# Side-chain replacements in a nanobody against a KilA-N domain protein

The target is a KilA-N DNA-binding domain-containing protein from Spiribacter.

Target sequence: MNPPGTALYRHRGVDVATLRQLDQWAAAPKGTAFRAFKRCQAGLVEERDFFVEPIDAPSDAAAAALIERLRADGRLYPSSHVAILLSRAACSRLQVMPGSDGR

Starting nanobody (numbered sequentially, not by an antibody scheme): QVQLVESGGGLVQAGGSLRLSCAASGFTSDDVMLAWYRQAPGKEREWVAAIFPDIDIAKYADSVKGRFTISRDNAKNTVYLQMNSLKPEDTAVYYCYVRLDGRYWGQGTQVTVSA

Modelled complex:
């Protein structure tokens, strides 16, 4: 299922979301989406399914502006040194589950 | 304490190669950005290359793509920059950089590329 009403960002002509957005959307702890990304990473293609932008060294002015906007909108964890930006399709493939509380 | 020591700089003719090394100590996490920056005389320090060990991805500035390769040894504490097809515009002081809980810089190593 696609995430309802999710604010997506535009990067290099692709609608993208951050790992923090996926954690927040799923009501999951920090790191949940990252672990899902690592599990799926071999099946994902950089520059198609996801993008990697170093926060201290954005690839160009557009990337720098995006990172500033992501930071201002609370889409990056304060400890992040890299922005991993996932296409809509990649978000679906990660299957980050809503924080069902296995209470 | 995080410590970064660069080596391998020198004088080389255009078209030549150099390999820079950065001995890094004081951390063991793969949740880091390891990078090289450079600063030419009269210019601002600019990013050259970065590696993210936990996702095994390297990124490069457009000016060095296809010519430079960043890598890390299996011991995780030495970062390399292999510089091929060097041009006079690559002349700069090269700095090792680590981002983890903070930002850490080495002292720099001079690379001079003669025409």
């Amino acid at each position: 299922m696609n995430p309802p009403g999710t604010a997506l960002y535009r990067h290099r002509g692709v609608d993208v979301a951050t790992l923090r957005q996926l954690d927040q959307w799923a009501a999951a702890p920090k790191g949940t989406a990252f672990r899902a990304f690592k599990r799926c990473q071999a099946g994902l293609v950089e520059e198609r399914d996801f993008f990697v932008e170093p926060i201290d060294a954005p690839s160009d002015a557009a990337a720098a502006a995006l990172i500033e906007r992501l930071r201002a909108d609370g889409r990056l964890y304060p400890s992040s040194h890299v922005a991993i930006l996932l296409s809509r399709a990649a978000c679906s493939r990660l299957q980050v589950m809503p924080g069902s509380d296995g209470r | 304490q995080v410590q970064l020591v660069e080596s391998g700089g020198g004088l080389v003719q255009a078209g030549g190669s150099l390999r820079l090394s950065c001995a890094a100590s004081g951390f063991t996490s793969d949740d880091v950005m390891l990078a090289w920056y450079r600063q030419a005389p009269g210019k601002e320090r600019e990013w050259v290359a970065a590696i993210f060990p936990d996702i095994d991805i390297a990124k490069y500035a457009d000016s060095v793509k296809g010519r430079f390769t960043i890598s890390r040894d299996n011991a995780k504490n030495t970062v390399y920059l292999q510089m091929n097809s060097l041009k006079p515009e690559d002349t700069a002081v090269y700095y090792c950089y680590v981002r983890l809980d903070g930002r850490y810089w080495g002292q720099g190593t001079q690379v001079t590329v003669s025409a």

Every structure and every effect on binding described here comes from computation rather than experiment.

## Design 1

If Val32 to Thr and Arg103 to Lys are made, the nanobody is predicted to bind worse. In CDR1, Val32 makes a backbone hydrogen bond to target His81, which Thr only grazes. In CDR3, Arg103 forms a salt bridge with target Asp56, and Lys loses it despite keeping the charge. Either loss could matter, and the starting design remains the incumbent.

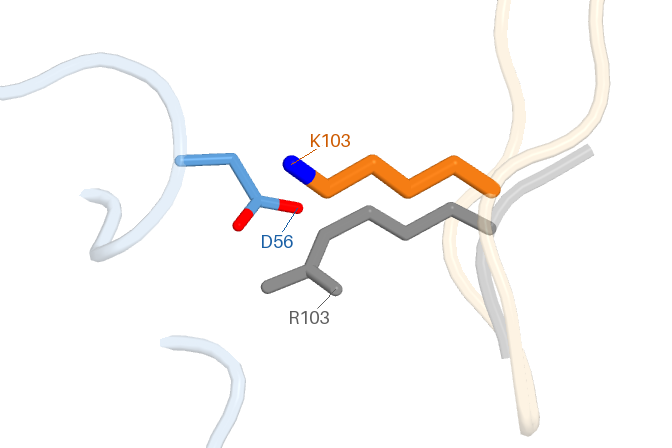
Arg103 to Lys near target Asp56, with the old side chain gray, the new one orange and target residues blue. The close-ups each come from a single predicted structure, whose polar contacts are dashed; the text follows the consensus of the predictions, so the two can differ.

## Design 2

With Ile55 to Val and Tyr97 to His, predicted binding comes out far weaker than the incumbent's. Ile55 in CDR2 rests against target Phe34, Phe37 and Val52, while Tyr97 in CDR3 hydrogen bonds to target Asp56. Both replacements are shorter and may fall short of these partners, but the variant has no reliable docked structure to inspect.

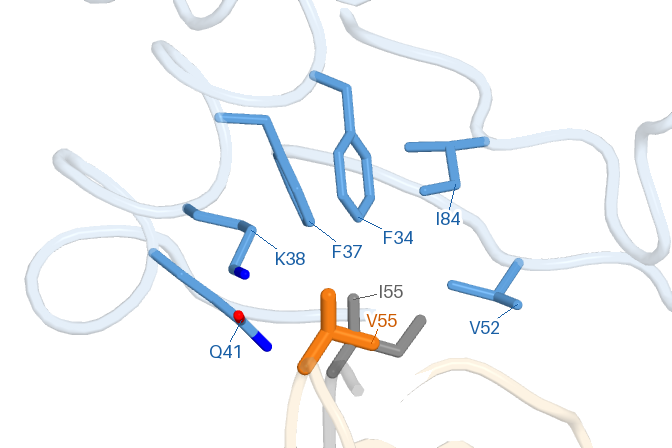
Ile55 to Val among target Phe34, Phe37, Val52 and Ile84.

## Design 3

Applied to the incumbent, Phe52 to Arg with Tyr97 to Arg is predicted to be highly detrimental. The nanobody's Phe52 covers target Val52, Pro54, His81 and Val82, a largely nonpolar patch that probably suits a charge poorly. Arg97 could in principle pair with target Asp56, but no credible complex emerges.

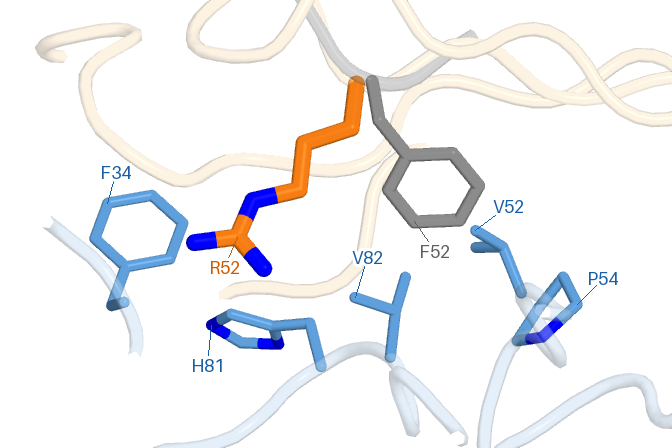
Phe52 to Arg beside target Val52, Pro54, His81 and Val82.

## Design 4

The variant with Phe52 to Met and Ile55 to Leu is predicted to show weaker binding than the incumbent. Of the ring's partners, Met keeps only target Val82. Leu holds on to target Phe34 and Phe37 and the backbone hydrogen bond to target Gln41, but loses target Val52. The nanobody's Ile57 also leaves target Glu46. Both replacements are hydrophobic, so shape may be the issue.

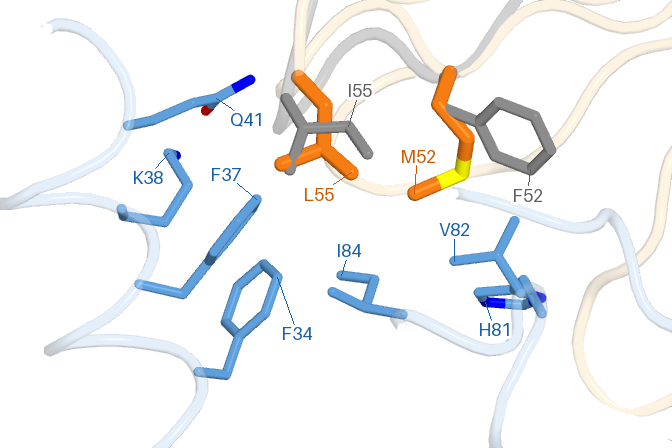
Ile55 to Leu and Phe52 to Met, with target Phe34, Phe37, His81 and Val82.

## Design 5

According to the structural model, Phe52 to Asn with Lys59 to Gly sharply decreases binding. Lys59 in CDR2 forms salt bridges with target Glu46 and Glu47, which Gly cannot do, and Asn puts a small polar group where the ring was. Either could explain why the variant finds no convincing placement.

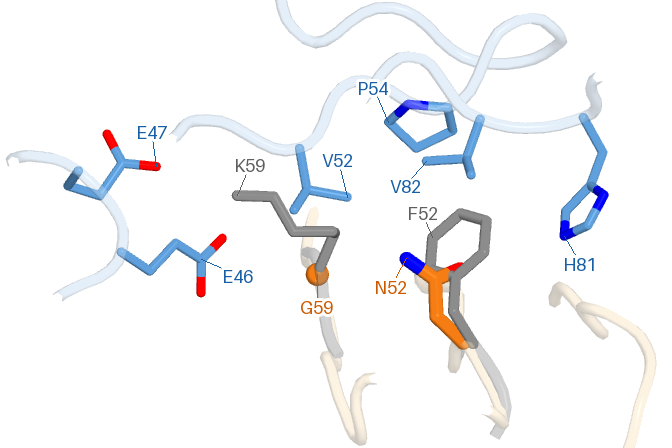
Lys59 to Gly and Phe52 to Asn, overlaid on the incumbent's pose, near target Glu46, Glu47, Val52 and Val82.

## Design 6

If Ile57 becomes Arg and Arg99 becomes His, the nanobody is expected to bind much worse. Ile57 in CDR2 lies against target Glu46, Phe50 and Val52, where a long charged chain may fit badly despite the nearby acid. His99 in CDR3 would probably give up Arg's salt bridge to target Asp56. The binding mode is too uncertain to apportion blame.

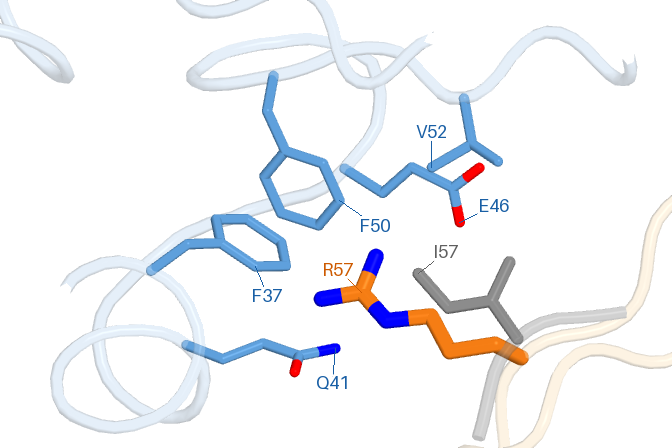
Ile57 to Arg, overlaid on the incumbent's pose, beside target Glu46, Phe50 and Val52.

## Design 7

With Tyr97 to Phe and Arg99 to Glu, computed binding comes out weaker than the incumbent's. Phe lacks the hydroxyl that bonds to target Asp56 and makes no lasting contact. Glu touches target His81 but turns the salt bridge with Asp56 into a meeting of like charges. The nanobody's Met33 also loses target Pro54. Both replacements remove a partner from Asp56, a likely cause.

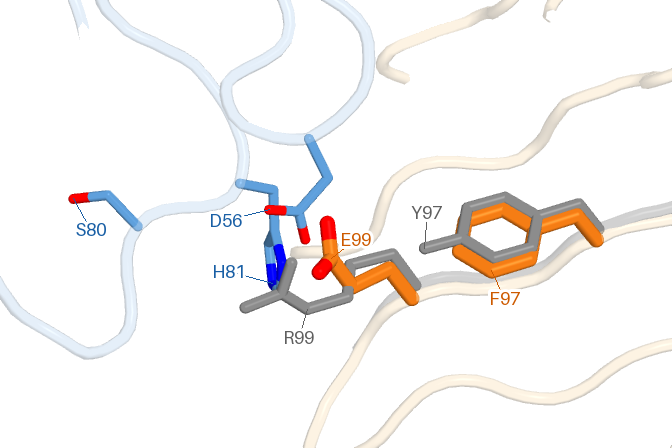
Arg99 to Glu and Tyr97 to Phe around target Asp56, Ser80 and His81.

## Design 8

Applied together, Val32 to Tyr and Phe52 to Leu are predicted to benefit binding. The contacts do not explain why. Tyr only brushes target His81, without Val's backbone hydrogen bond, Leu keeps just target Val82, and the nanobody's Met33 loses His81. Neither replacement can be credited alone, and both carry forward in the new incumbent.

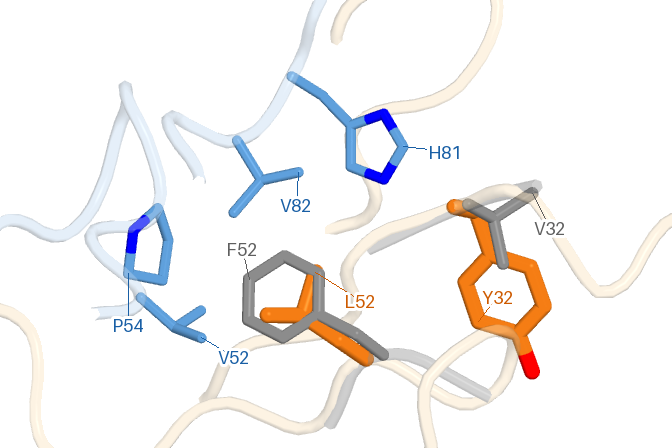
Phe52 to Leu and Val32 to Tyr near target Val52, Pro54, His81 and Val82.

## Design 9

The variant with Asp31 to Asn and Tyr97 to Arg is expected to show far weaker binding than the incumbent. Asp31 in CDR1 hardly reaches target His81, whereas Tyr97 both leans on and hydrogen bonds to target Asp56. As in design 3, a variant with Arg97 fails to dock convincingly, suggesting that positive charge cannot substitute for the phenol, though Arg97 is never tested alone.

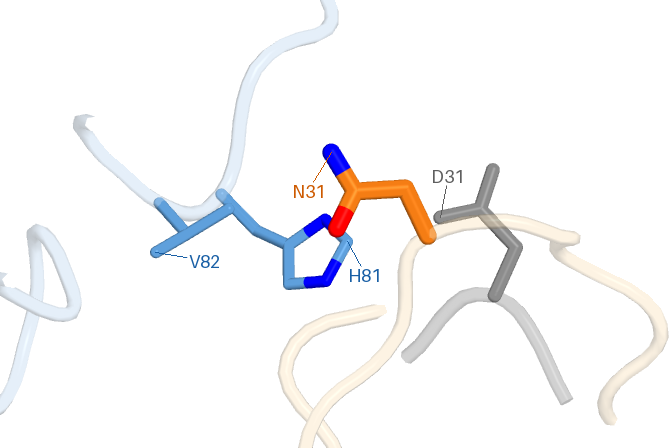
Asp31 to Asn, overlaid on the incumbent's pose, near target His81 and Val82.

## Design 10

According to the model, Leu52 to Trp with Arg99 to Lys greatly decreases binding. Leu52 sits against target Val82, where Trp may be too bulky. Arg99 pairs with target Asp56 and touches target His81, and Lys offers fewer hydrogen-bonding directions. Without a dependable structure, both explanations are tentative.

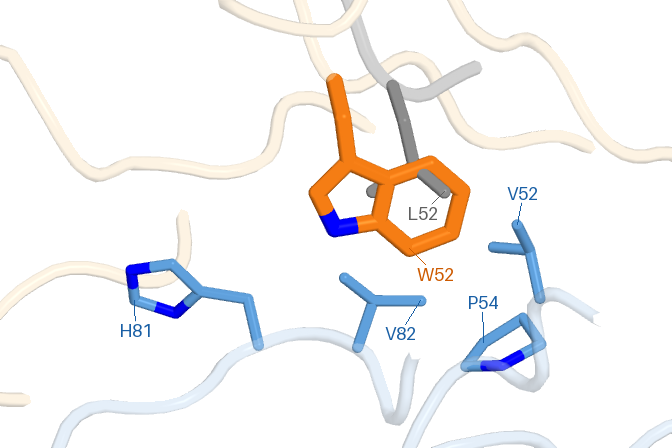
Leu52 to Trp beside target Val52, Pro54, His81 and Val82.

## Design 11

If Tyr32 to Phe and Ile55 to Arg are made, the nanobody is predicted to bind much worse. Tyr32 has little contact with the target, while Ile55 nestles among target Phe34, Val52 and Ile84. Burying a charge there looks costly, but no trustworthy complex is available, and the lost Tyr hydroxyl may contribute too.

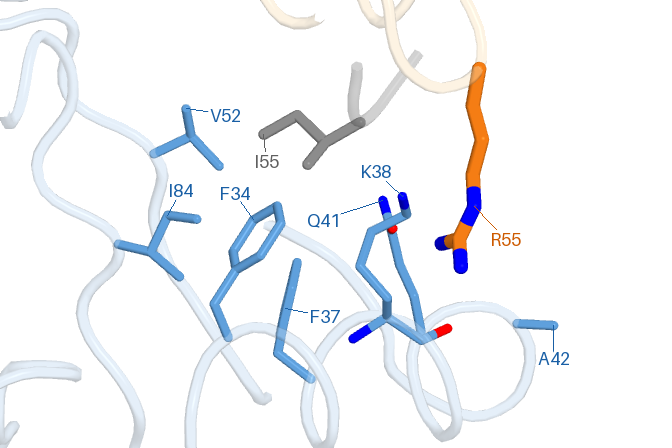
Ile55 to Arg, overlaid on the incumbent's pose, among target Phe34, Phe37, Val52 and Ile84.

## Design 12

With Asp54 to Ser and Arg99 to His, predicted binding comes out stronger than the incumbent's. In CDR2, Asp54 touches target Phe34 and makes a salt bridge and a backbone hydrogen bond with target Lys38, while Ser only skims both residues. His99 exchanges the salt bridge to target Asp56 for a hydrogen bond and stays against target His81. The nanobody's Asp31 gains a hydrogen bond to His81, which may help offset the losses.

Both replacements enter the incumbent. Since His99 is tolerated here, Arg57 becomes the likelier problem in design 6.

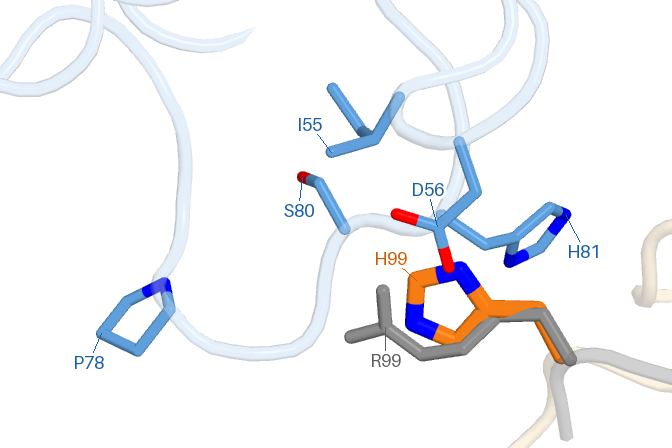
Arg99 to His beside target Asp56, Ser80 and His81.

## Design 13

Applied to the incumbent, Ile57 to Thr with Arg103 to Leu is predicted to be very detrimental. The smaller, more polar Thr keeps target Val52 but loses target Glu46 and Phe50, and Leu cannot form the salt bridge to target Asp56. The bond from Asp31 to target His81 also disappears. A new contact between the nanobody's Ile55 and target Ile84 apparently cannot compensate.

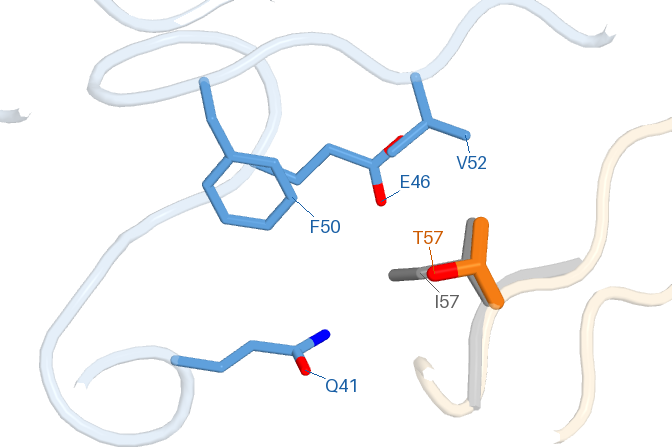
Ile57 to Thr beside target Glu46, Phe50 and Val52.

## Design 14

The variant with Tyr97 to Asp and His99 to Glu is predicted to show far weaker binding than the incumbent. Both positions abandon target Asp56, and the nanobody shifts. Asp97 hydrogen bonds to target His81, while Glu99 forms a salt bridge with target Lys30 and hydrogen bonds to target Ser79, Ser80 and the His81 backbone. The nanobody's Met33 loses target Pro54. Repulsion from Asp56 plausibly drives the move, and the new polar contacts do not rescue it.

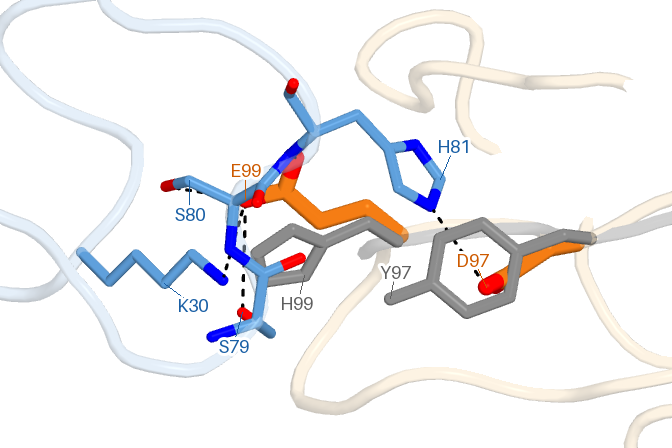
His99 to Glu and Tyr97 to Asp, with the old binder overlaid on the new pose, near target Lys30, Ser79, Ser80 and His81.

## Design 15

According to the model, Tyr32 to Phe with Arg103 to Lys strongly decreases binding. Phe grazes target His81 just as Tyr does, and this time Lys keeps the salt bridge to target Asp56. Asp31 loses its bond to His81, while Met33 gains contact with His81 and the nanobody's Ile55 with target Ile84. Such modest changes do not account for so large a drop.

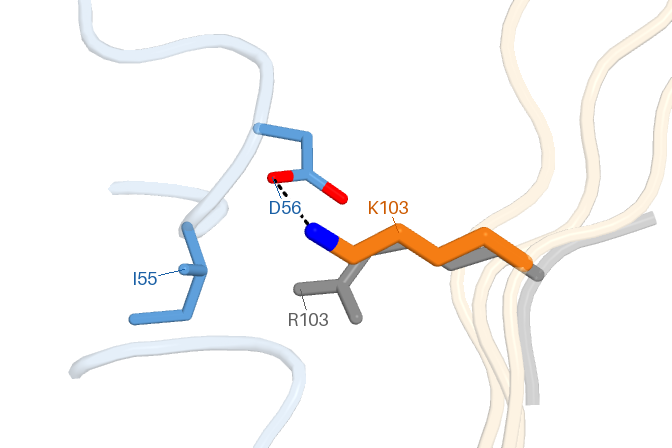
Arg103 to Lys near target Ile55 and Asp56.

## Design 16

If Ile55 becomes Glu and Lys59 becomes Phe, the nanobody is expected to bind much worse. Glu would bring a charge against target Phe34, Phe37 and Val52. Phe can reproduce neither Lys59's salt bridges to target Glu46 and Glu47 nor its hydrogen bond to the target's Val52 backbone. Both look like mismatches, and the model settles on no clear pose.

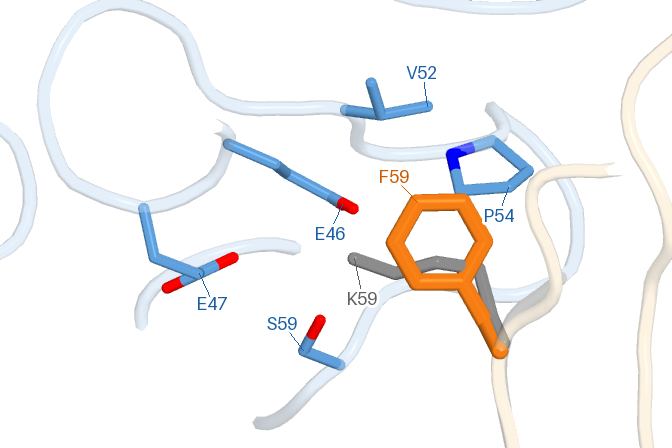
Lys59 to Phe, overlaid on the incumbent's pose, near target Glu46, Glu47, Val52 and Pro54.

## Design 17

With Leu52 to Ile and His99 to Arg, predicted binding comes out weaker than the incumbent's. Ile only skims target Val82, which Leu rests against, perhaps because it branches closer to the backbone. Arg restores the salt bridge to target Asp56 and keeps contact with target His81, and the nanobody's Ile55 picks up target Ile84. Looser packing at position 52 may outweigh these gains, though the two replacements cannot be separated.

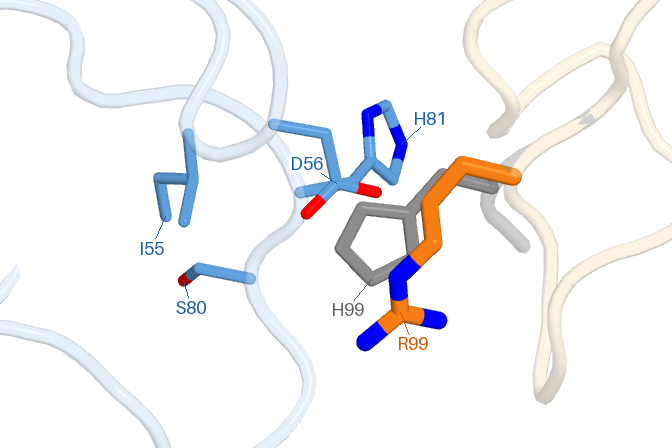
His99 to Arg beside target Asp56, Ser80 and His81.

## What the predictions favor

The best overall is design 12, which carries Val32 to Tyr, Phe52 to Leu, Asp54 to Ser and Arg99 to His. Its modelled interface is confident, and its predicted binding is far better than the starting design's.

Final sequence: QVQLVESGGGLVQAGGSLRLSCAASGFTSDDYMLAWYRQAPGKEREWVAAILPSIDIAKYADSVKGRFTISRDNAKNTVYLQMNSLKPEDTAVYYCYVHLDGRYWGQGTQVTVSA

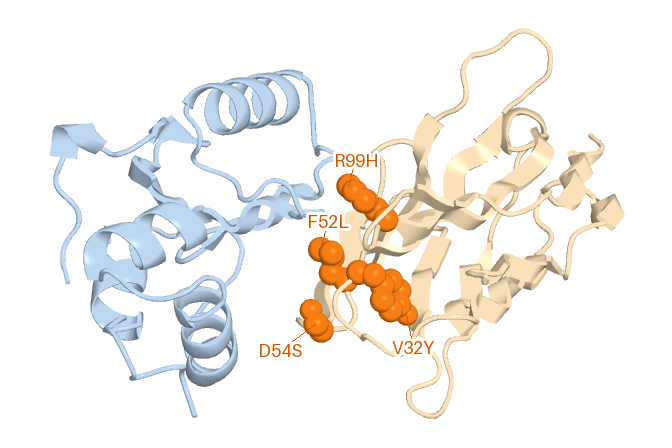
The final complex, with the target pale blue, the nanobody pale orange and side chains that differ from the start as orange spheres.

Replacements always come in pairs, so preferences at single positions are inferences. The predictions favor a hydrophobic CDR2, with the nanobody's Ile55 on target Phe34, Phe37 and Val52, Ile57 on target Phe50 and Val52, and Leu52 on target Val82. Beside these, Lys59 supplies a positive charge for target Glu46 and Glu47.

Target Asp56 is best served by hydrogen-bond donors: Tyr97, His99 and Arg103 meet its side chain, and framework Tyr37 its backbone. Nearby, the nanobody's Asp31 bonds to target His81, Met33 covers target Pro54 and Trp47 covers target Ala57. Tyr32 is worth keeping although its role is unclear, whereas the salt bridge to target Lys38 appears dispensable.

The predictions argue against charged or polar side chains at nanobody positions 52, 55 and 57, acids facing target Asp56, and removing Lys59. Even conservative replacements deserve caution, since every design that alters Ile55, Tyr97 or Arg103 is predicted to bind worse.